The nanobody covered a patch of RibT, a protein from Fructilactobacillus florum, made up of an exposed helix face and the loops beside it. The helix offered mostly nonpolar surface, while the loops added aromatic and polar groups, including a negatively charged aspartate.

Target sequence: MLYKYQDDNKRIAMGILSLAKVRDRADYLEQELHWYNDSKQRNLYLWRDQFNNWAGVIGTESFSSCLVVRRITLTPDVNTVFNIFNVLDDLKQLYPDIPLQGTLATQNYLNTWEQNNERKNA

Starting nanobody (VHH): DVQLQASGGGSVQAGGSLRLSCVASQNISSFEAIGWYRQVPGSQRERVALIFKGFIFYAGSVEGRFTISRDNAKNSIYLQMNNLKPEDSAVYYCRAISTTSYWGQGTQVTVSS

Backbone model:
């Protein structure tokens, strides 16, 4: 389940974000949080897994024709393709009428997720 | 080749306490995350407590009753389990996570009403 990030959740969000190997310095992570807060089109979500554990941080940016999935970061214990698909399912439920698109970092997740959905519906 | 040895399980009446221990074959500060999981027959293993980068996450059902801790000098992690309930009965596994996941053999906890 997705929960919109608020500044009261900063400790949880920073903890999960620090797992990203590319930018794990606290000043870079804080700049990323600020960047999401600087625009109404950008959102952060906290994600709870099927056992109701805090397990992810999800970053999005809305455009007129799509929602760009900029970040999916899961805690190491649940960082699986299955749970990535659960995150994308939750995003699609929150934004049912617009397509999801990826970045260089996330597009492979979206491609695999869309292929999996086609197999289920075929 | 990482080995994890869990111990400290047993039988206890509801309201009682147990302390689980897990000893690792290498320095536990080298792992990205370490923690405790539990499994009842017919279910998947579920998170009880996880430590990563100084952050601690508990399952909601155990928060306030269980405490995870670590001793880097002994390469050990612990789970102090207070005010035990029958629904806490399970096999408890310690887990260490790096590029892959390593599991201990498990220790049985049985809480009778």
């Amino acid at each position: 389940m997705l929960y919109k990030y608020q500044d009261d959740n900063k400790r949880i969000a920073m903890g999960i974000l620090s797992l990203a190997k590319v930018r794990d310095r606290a000043d870079y992570l804080e700049q990323e949080l600020h960047w999401y807060n600087d625009s109404k089109q950008r959102n952060l979500y906290l994600w709870r897994d099927q056992f109701n554990n805090w397990a992810g941080v999800i970053g999005t940016e809305s455009f007129s024709s799509c929602l760009v999935v900029r970040r999916i970061t899961l805690t190491p214990d649940v960082n699986t393709v299955f749970n990535i698909f659960n995150v994308l399912d939750d995003l699609k439920q929150l934004y049912p009428d617009i397509p999801l698109q990826g970045t260089l970092a996330t597009q492979n997740y979206l491609n695999t997720w869309e292929q999996n959905n086609e197999r289920k519906n075929a | 080749d990482v080995q994890l040895q869990a111990s400290g399980g047993g039988s206890v009446q509801a309201g009682g306490s147990l302390r689980l221990s897990c000893v690792a074959s290498q320095n536990i500060s080298s792992f990205e995350a370490i923690g405790w999981y539990r499994q009842v027959p017919g279910s998947q293993r579920e998170r009880v407590a996880l430590i990563f980068k100084g952050f601690i996450f508990y399952a909601g059902s155990v928060e306030g009753r269980f405490t995870i801790s670590r001793d880097n000098a002994k390469n050990s992690i612990y789970l102090q389990m207070n005010n035990l309930k029958p629904e806490d009965s399970a096999v408890y596994y310690c887990r260490a996570i790096s590029t892959t996941s390593y599991w201990g053999q498990g220790t049985q906890v049985t809480v009778s009403s």

Residues are numbered sequentially along each chain, not by an antibody scheme. All structures and binding effects here were computed, and none should be taken as a laboratory result.

In the starting model, the binder's CDR2 laid F52, F55 and F57 along the target helix, and its K53 formed a salt bridge with target D24. Framework residues Y37 and R47 bonded to target D77, with CDR3 residues R95 and I97 alongside. A script chose the swaps, and each design was compared with the template, meaning the best design up to that point.

Design 1 combined F57M in CDR2 with I97L in CDR3 and ranked worse. F57 had rested against target I16 and W54, and I97 against target P76 and D77. Both swaps kept a hydrophobic side chain but changed its shape. The model found no reliable pose, so the contacts could not explain the decline.

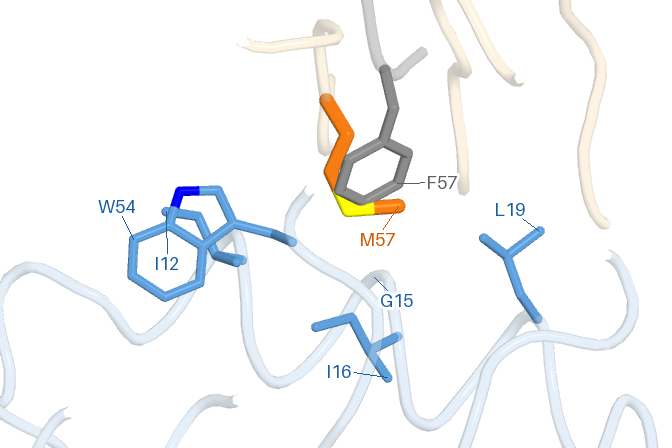
F57M near target I12, I16 and W54, with the old side chain gray, the new one orange and target residues blue. Each close-up shows one of several predicted models, with close polar atoms joined by dashes; the text follows the consensus of the predictions, so the two can differ.

Design 2, with F52Y and F57Y, was disfavored by the calculation. Binder F52 had covered target G15, I16, L19 and T75. Each swap added a hydroxyl to a ring on largely nonpolar surface, where it may have lacked a partner, though the placement was too uncertain to check.

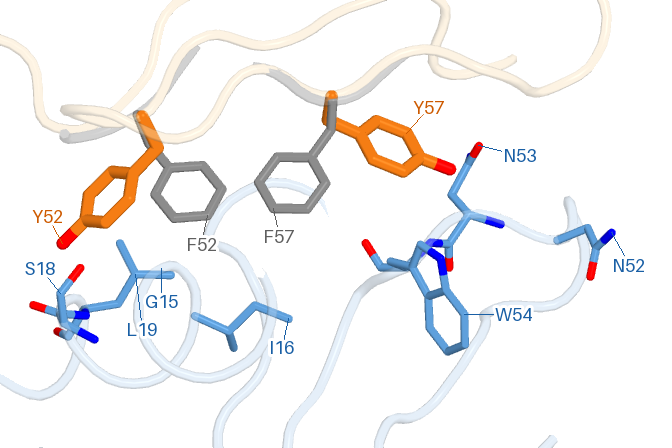
F52Y and F57Y, overlaid on the template pose, near target G15, I16, L19 and W54.

The predicted effect of E32D and L50F in design 3 was negative. E32 in CDR1 had reached target L19 and P76, and L50 in CDR2 had lain against target D77. The shorter acid may have lost reach, or the ring may have crowded D77, but no dependable pose emerged.

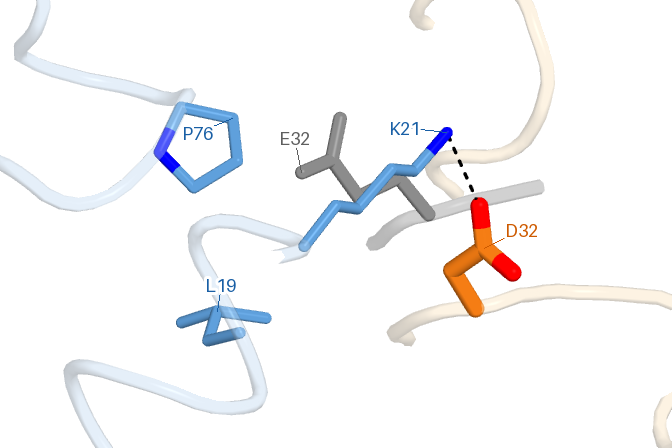
E32D beside target L19, K21 and P76.

With F55L, R95D and I97S, design 4 was less likely to bind, by the model. Its position on the target was unresolved. The swaps removed a ring from target G15, withdrew hydrophobic cover from target P76 and put an acid where R95 had met target D77. Repulsion between the two aspartates was one plausible cost.

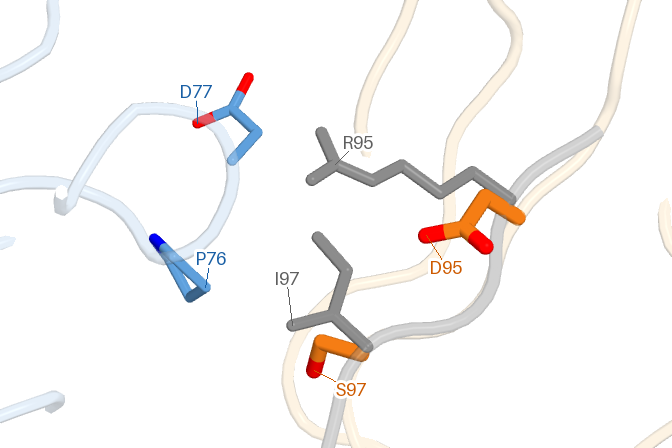
I97S and R95D, overlaid on the template pose, near target P76 and D77.

Design 5 introduced L50W and A59E in CDR2, and the modelled interface deteriorated. A59 had only grazed target N53, whereas L50 had sat directly against target D77. The binder could not be placed reliably, but a second larger side chain at position 50 raised the possibility of limited room there.

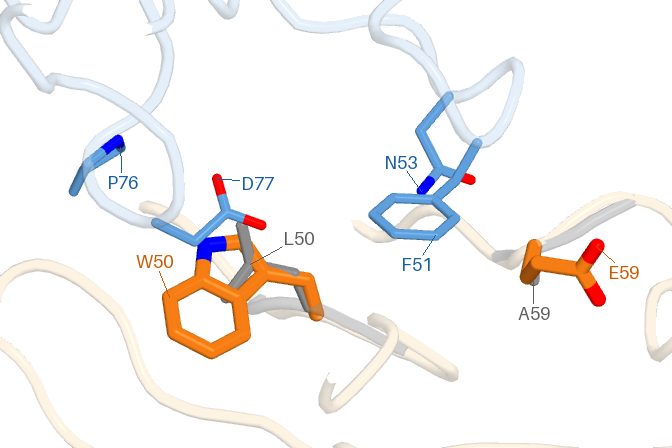
L50W and A59E, overlaid on the template pose, near target F51, N53, P76 and D77.

F57Y, A59Y and I97Y made design 6 rank worse. Tyrosines replaced the contacts with target I16 and W54, N53, and P76 and D77, respectively. The added bulk and polarity may have been hard to accommodate, although without a settled pose no single swap could be blamed.

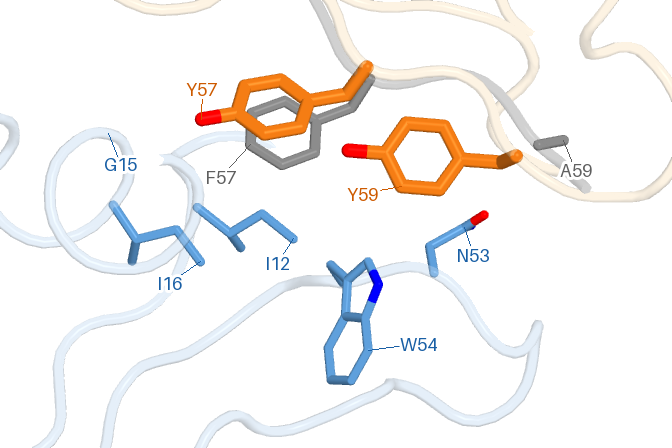
F57Y and A59Y, overlaid on the template pose, near target I16, N53 and W54.

Design 7 carried F52V, K53R and F55H, and the calculation disfavored it. Besides its salt bridge, binder K53 had hydrogen-bonded to the backbone of target S18. Arginine kept the charge with a different geometry, while valine and histidine offered less nonpolar surface to the helix. No convincing pose showed which change mattered.

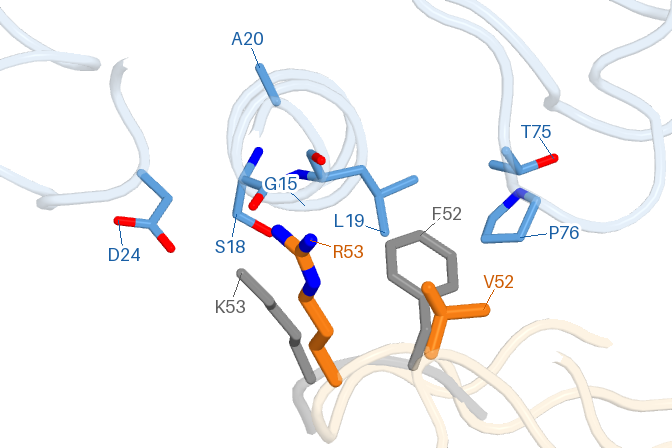
F52V and K53R, overlaid on the template pose, near target S18, L19 and D24.

For design 8, with E32T, G54Q and F55Y, the predicted effect was positive. Binder Y55 spread over target M14, G15 and S18, where phenylalanine had touched only G15. Glycine lacks a side chain, so a helix can present a flat spot there that suits a ring. Binder Q54 made a backbone hydrogen bond to target R11, which G54 had not steadily contacted, while T32 merely brushed target L19 and V22.

These gains apparently outweighed the loss of binder F52's contact with target G15 and binder K53's contacts with target S18. The three swaps were not tested separately, and all passed into the new template.

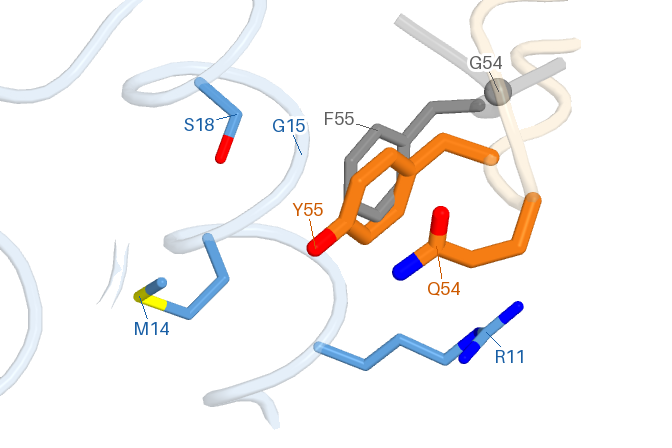
F55Y and G54Q beside target R11, M14, G15 and S18.

Design 9, with L50R, Y55V and A59N, ranked far worse. In the template, L50 had lightly touched target L19 and D77, and A59 had made a backbone hydrogen bond to target N53. Valine probably could not span the helix as Y55 had, and arginine added bulk at position 50. No credible pose was available to confirm either idea.

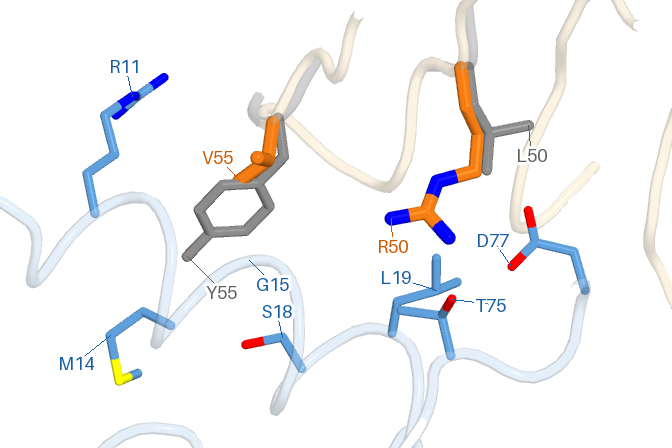
L50R and Y55V, overlaid on the template pose, near target M14, G15, S18 and D77.

Under F52G, F57N and I97L in design 10, the modelled interface deteriorated. The binder shifted. F52 had lain on target S18, L19 and V22, but glycine scarcely reached L19. F57 had covered target G15, I16 and L19, but asparagine only skimmed target N53 and W54.

Binder L97 sat more firmly on target D77, T32 gained target L19 and K21, and Y55 traded target M14 for L19. This evidently did not compensate, perhaps because two hydrophobic side chains had left the helix.

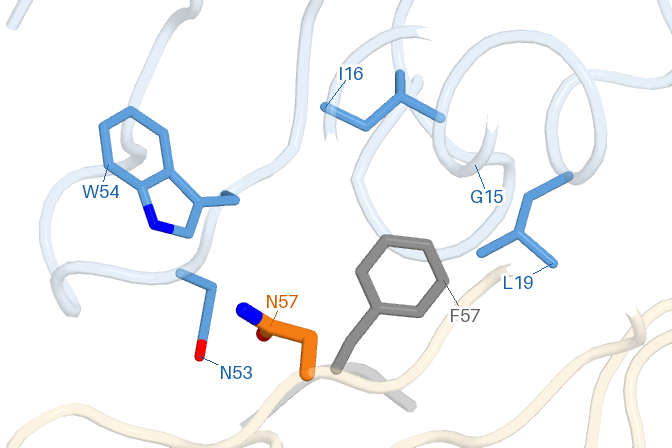
F57N among target G15, I16, L19, N53 and W54.

Design 11 made the swaps T32S, Y55S and A59S and was strongly disfavored. The model could not settle on a pose. T32 had made only light contact, and A59 had bonded through a backbone, so losing the Y55 ring from target M14, G15 and S18 seemed the likeliest cause.

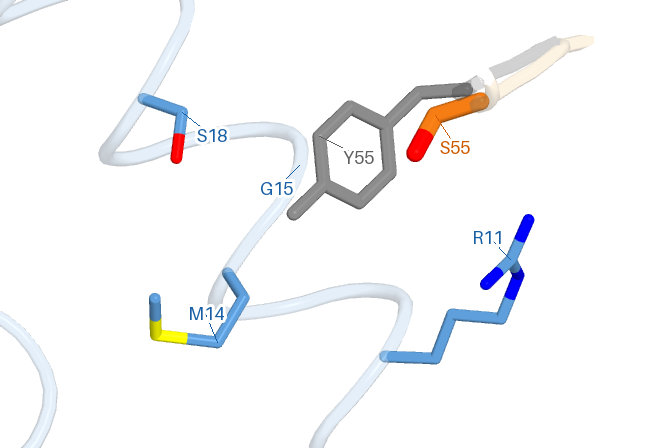
Y55S, overlaid on the template pose, near target R11, M14, G15 and S18.

The pair F57Y and R95E left design 12 much less likely to bind, by the model. As in earlier designs, a hydroxyl was added near target I16 and an acid near target D77. Either could have been unwelcome, but the docking was too doubtful to tell.

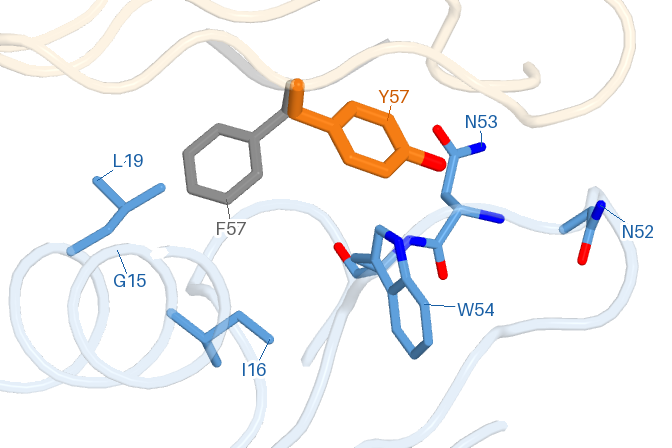
F57Y, overlaid on the template pose, near target G15, I16, L19 and W54.

Design 13, with F52N, Y55H and A59N, had a strongly negative predicted effect. Two rings that had covered the target helix between M14 and V22 gave way to smaller, more polar groups. Poorer hydrophobic burial was a reasonable inference, though no trustworthy pose supported it.

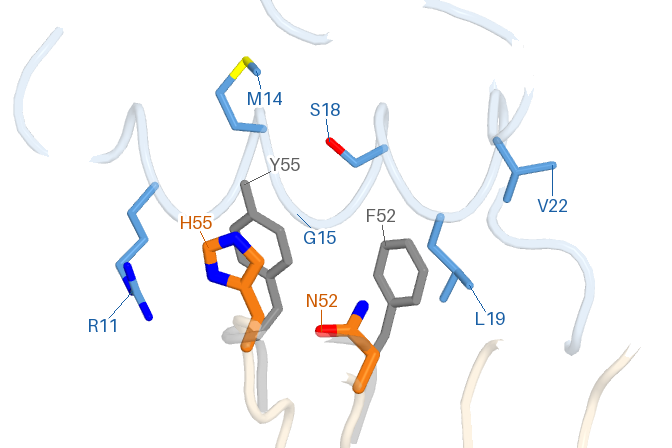
F52N and Y55H, overlaid on the template pose, near target M14, G15, S18 and L19.

Design 14 brought S29D, F52L and F57L, and the modelled interface improved. The binder shifted, with L52 keeping only target L19 and L57 moving onto target I12. Position 29 in CDR1 made no lasting contact before or after. Binder K53 gained a salt bridge with target D24, and I97 gained target P76. Binder E46 lost target F51, and R47 lost a backbone hydrogen bond to target N53.

The leucines may have let the binder reseat while keeping nonpolar contact with the helix. All three swaps entered the template, their individual shares unknown.

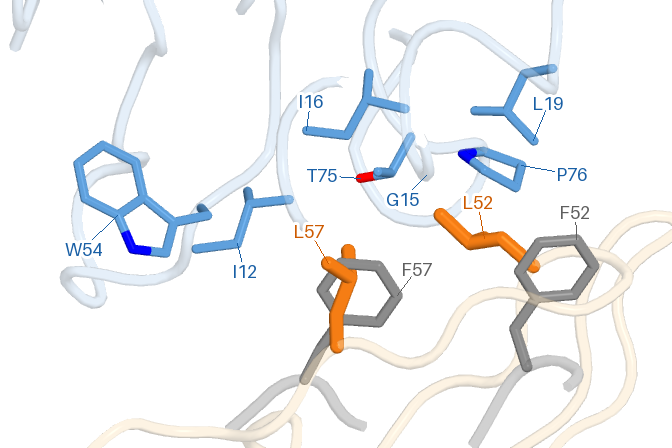
F52L and F57L among target I12, G15, I16 and L19.

With A33R, L57D and R95Y, design 15 ranked far worse. Its pose was indeterminate. Aspartate put a charge where L57 had met target I12, a poor match for a hydrocarbon side chain. Arginine in place of A33, which had just touched target P76, and a rigid ring beside target D77 may also have crowded that loop.

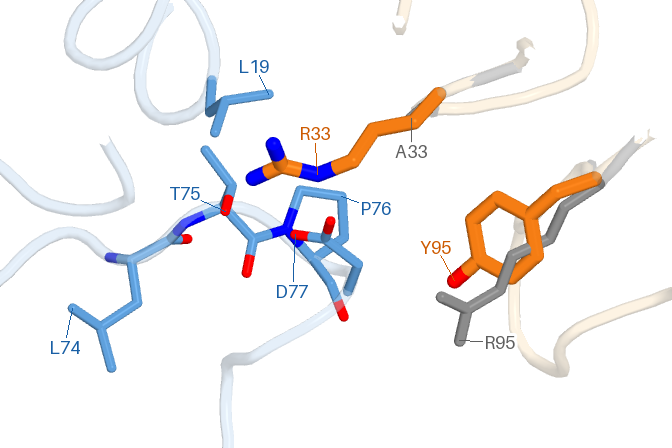
A33R and R95Y, overlaid on the template pose, near target T75, P76 and D77.

The calculation strongly disfavored T32S, Y55S and L57E in design 16. T32 had only brushed target L19 and P76, but Y55 and L57 had together covered target I12, M14, G15 and S18. Replacing them with a small polar group and an acid probably weakened the hold on the helix, although no firm pose was found.

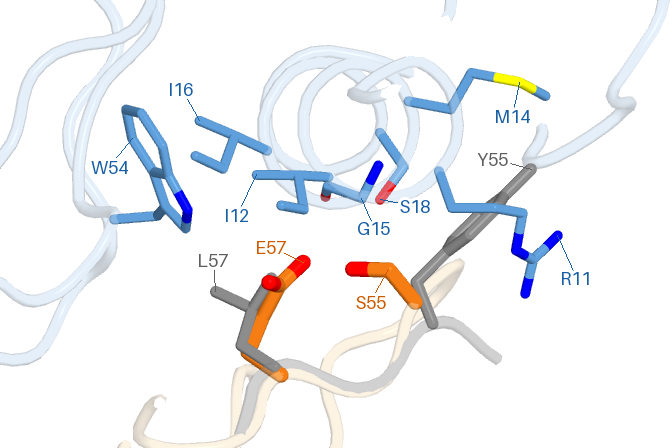
Y55S and L57E, overlaid on the template pose, near target I12, M14, G15 and S18.

Design 17, with L52I and R95S, ranked better. Isoleucine kept leucine's contact with target L19, while serine gave up arginine's contact with target D77. Elsewhere, binder Q44 gained a hydrogen bond to target Q50, and binder Q54 regained its backbone hydrogen bond to target R11. The local contacts did not explain the gain, though removing a long arginine may have eased the fit. Both swaps were kept.

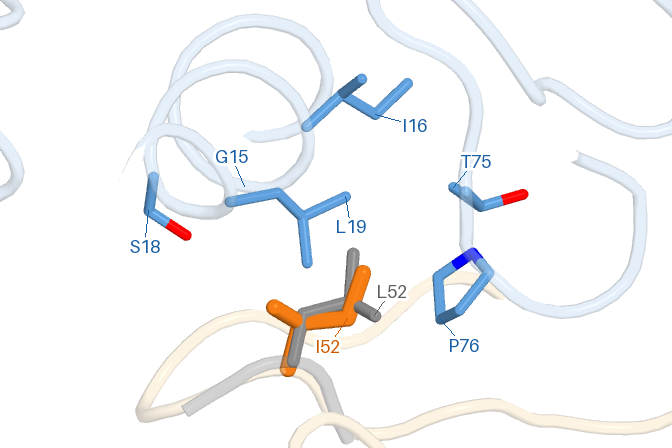
L52I beside target G15, I16, S18 and L19.

Design 17 was the best overall and ranked far better than the start, with moderate confidence in its predicted interface. It differed from the start by S29D, E32T, F52I, G54Q, F55Y, F57L and R95S.

Final sequence: DVQLQASGGGSVQAGGSLRLSCVASQNIDSFTAIGWYRQVPGSQRERVALIIKQYILYAGSVEGRFTISRDNAKNSIYLQMNNLKPEDSAVYYCSAISTTSYWGQGTQVTVSS

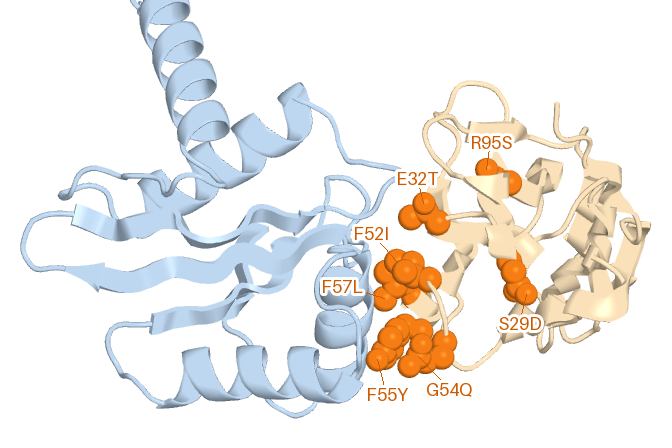
The final complex, with the target pale blue, the binder pale orange and side chains changed from the start as orange spheres.

On the target helix, the predictions favored medium-sized aliphatic side chains at binder positions 52 and 57, meeting target L19 and I12. They also favored a tyrosine at 55, lying across target R11, M14, G15 and S18. At the edges, binder K53 paired with target D24 and the S18 backbone, and Q54 made a backbone hydrogen bond to target R11.

In the target loops, D77 was met by a hydrogen bond from binder Y37 and a salt bridge from R47, which also bonded to target T75 and the W54 backbone. Binder Q44 bonded to target Q50. These framework residues were never varied, so their value was inferred from contacts alone. Binder I97 supplied nonpolar cover for target P76, and position 95 did not need a positive charge.

The calculation disfavored designs with polar or acidic residues at binder positions 52 or 57, anything but phenylalanine or tyrosine at 55, larger side chains at 50, or an acid at 95 beside target D77. Every swap came with others, so these were predicted tendencies rather than isolated effects.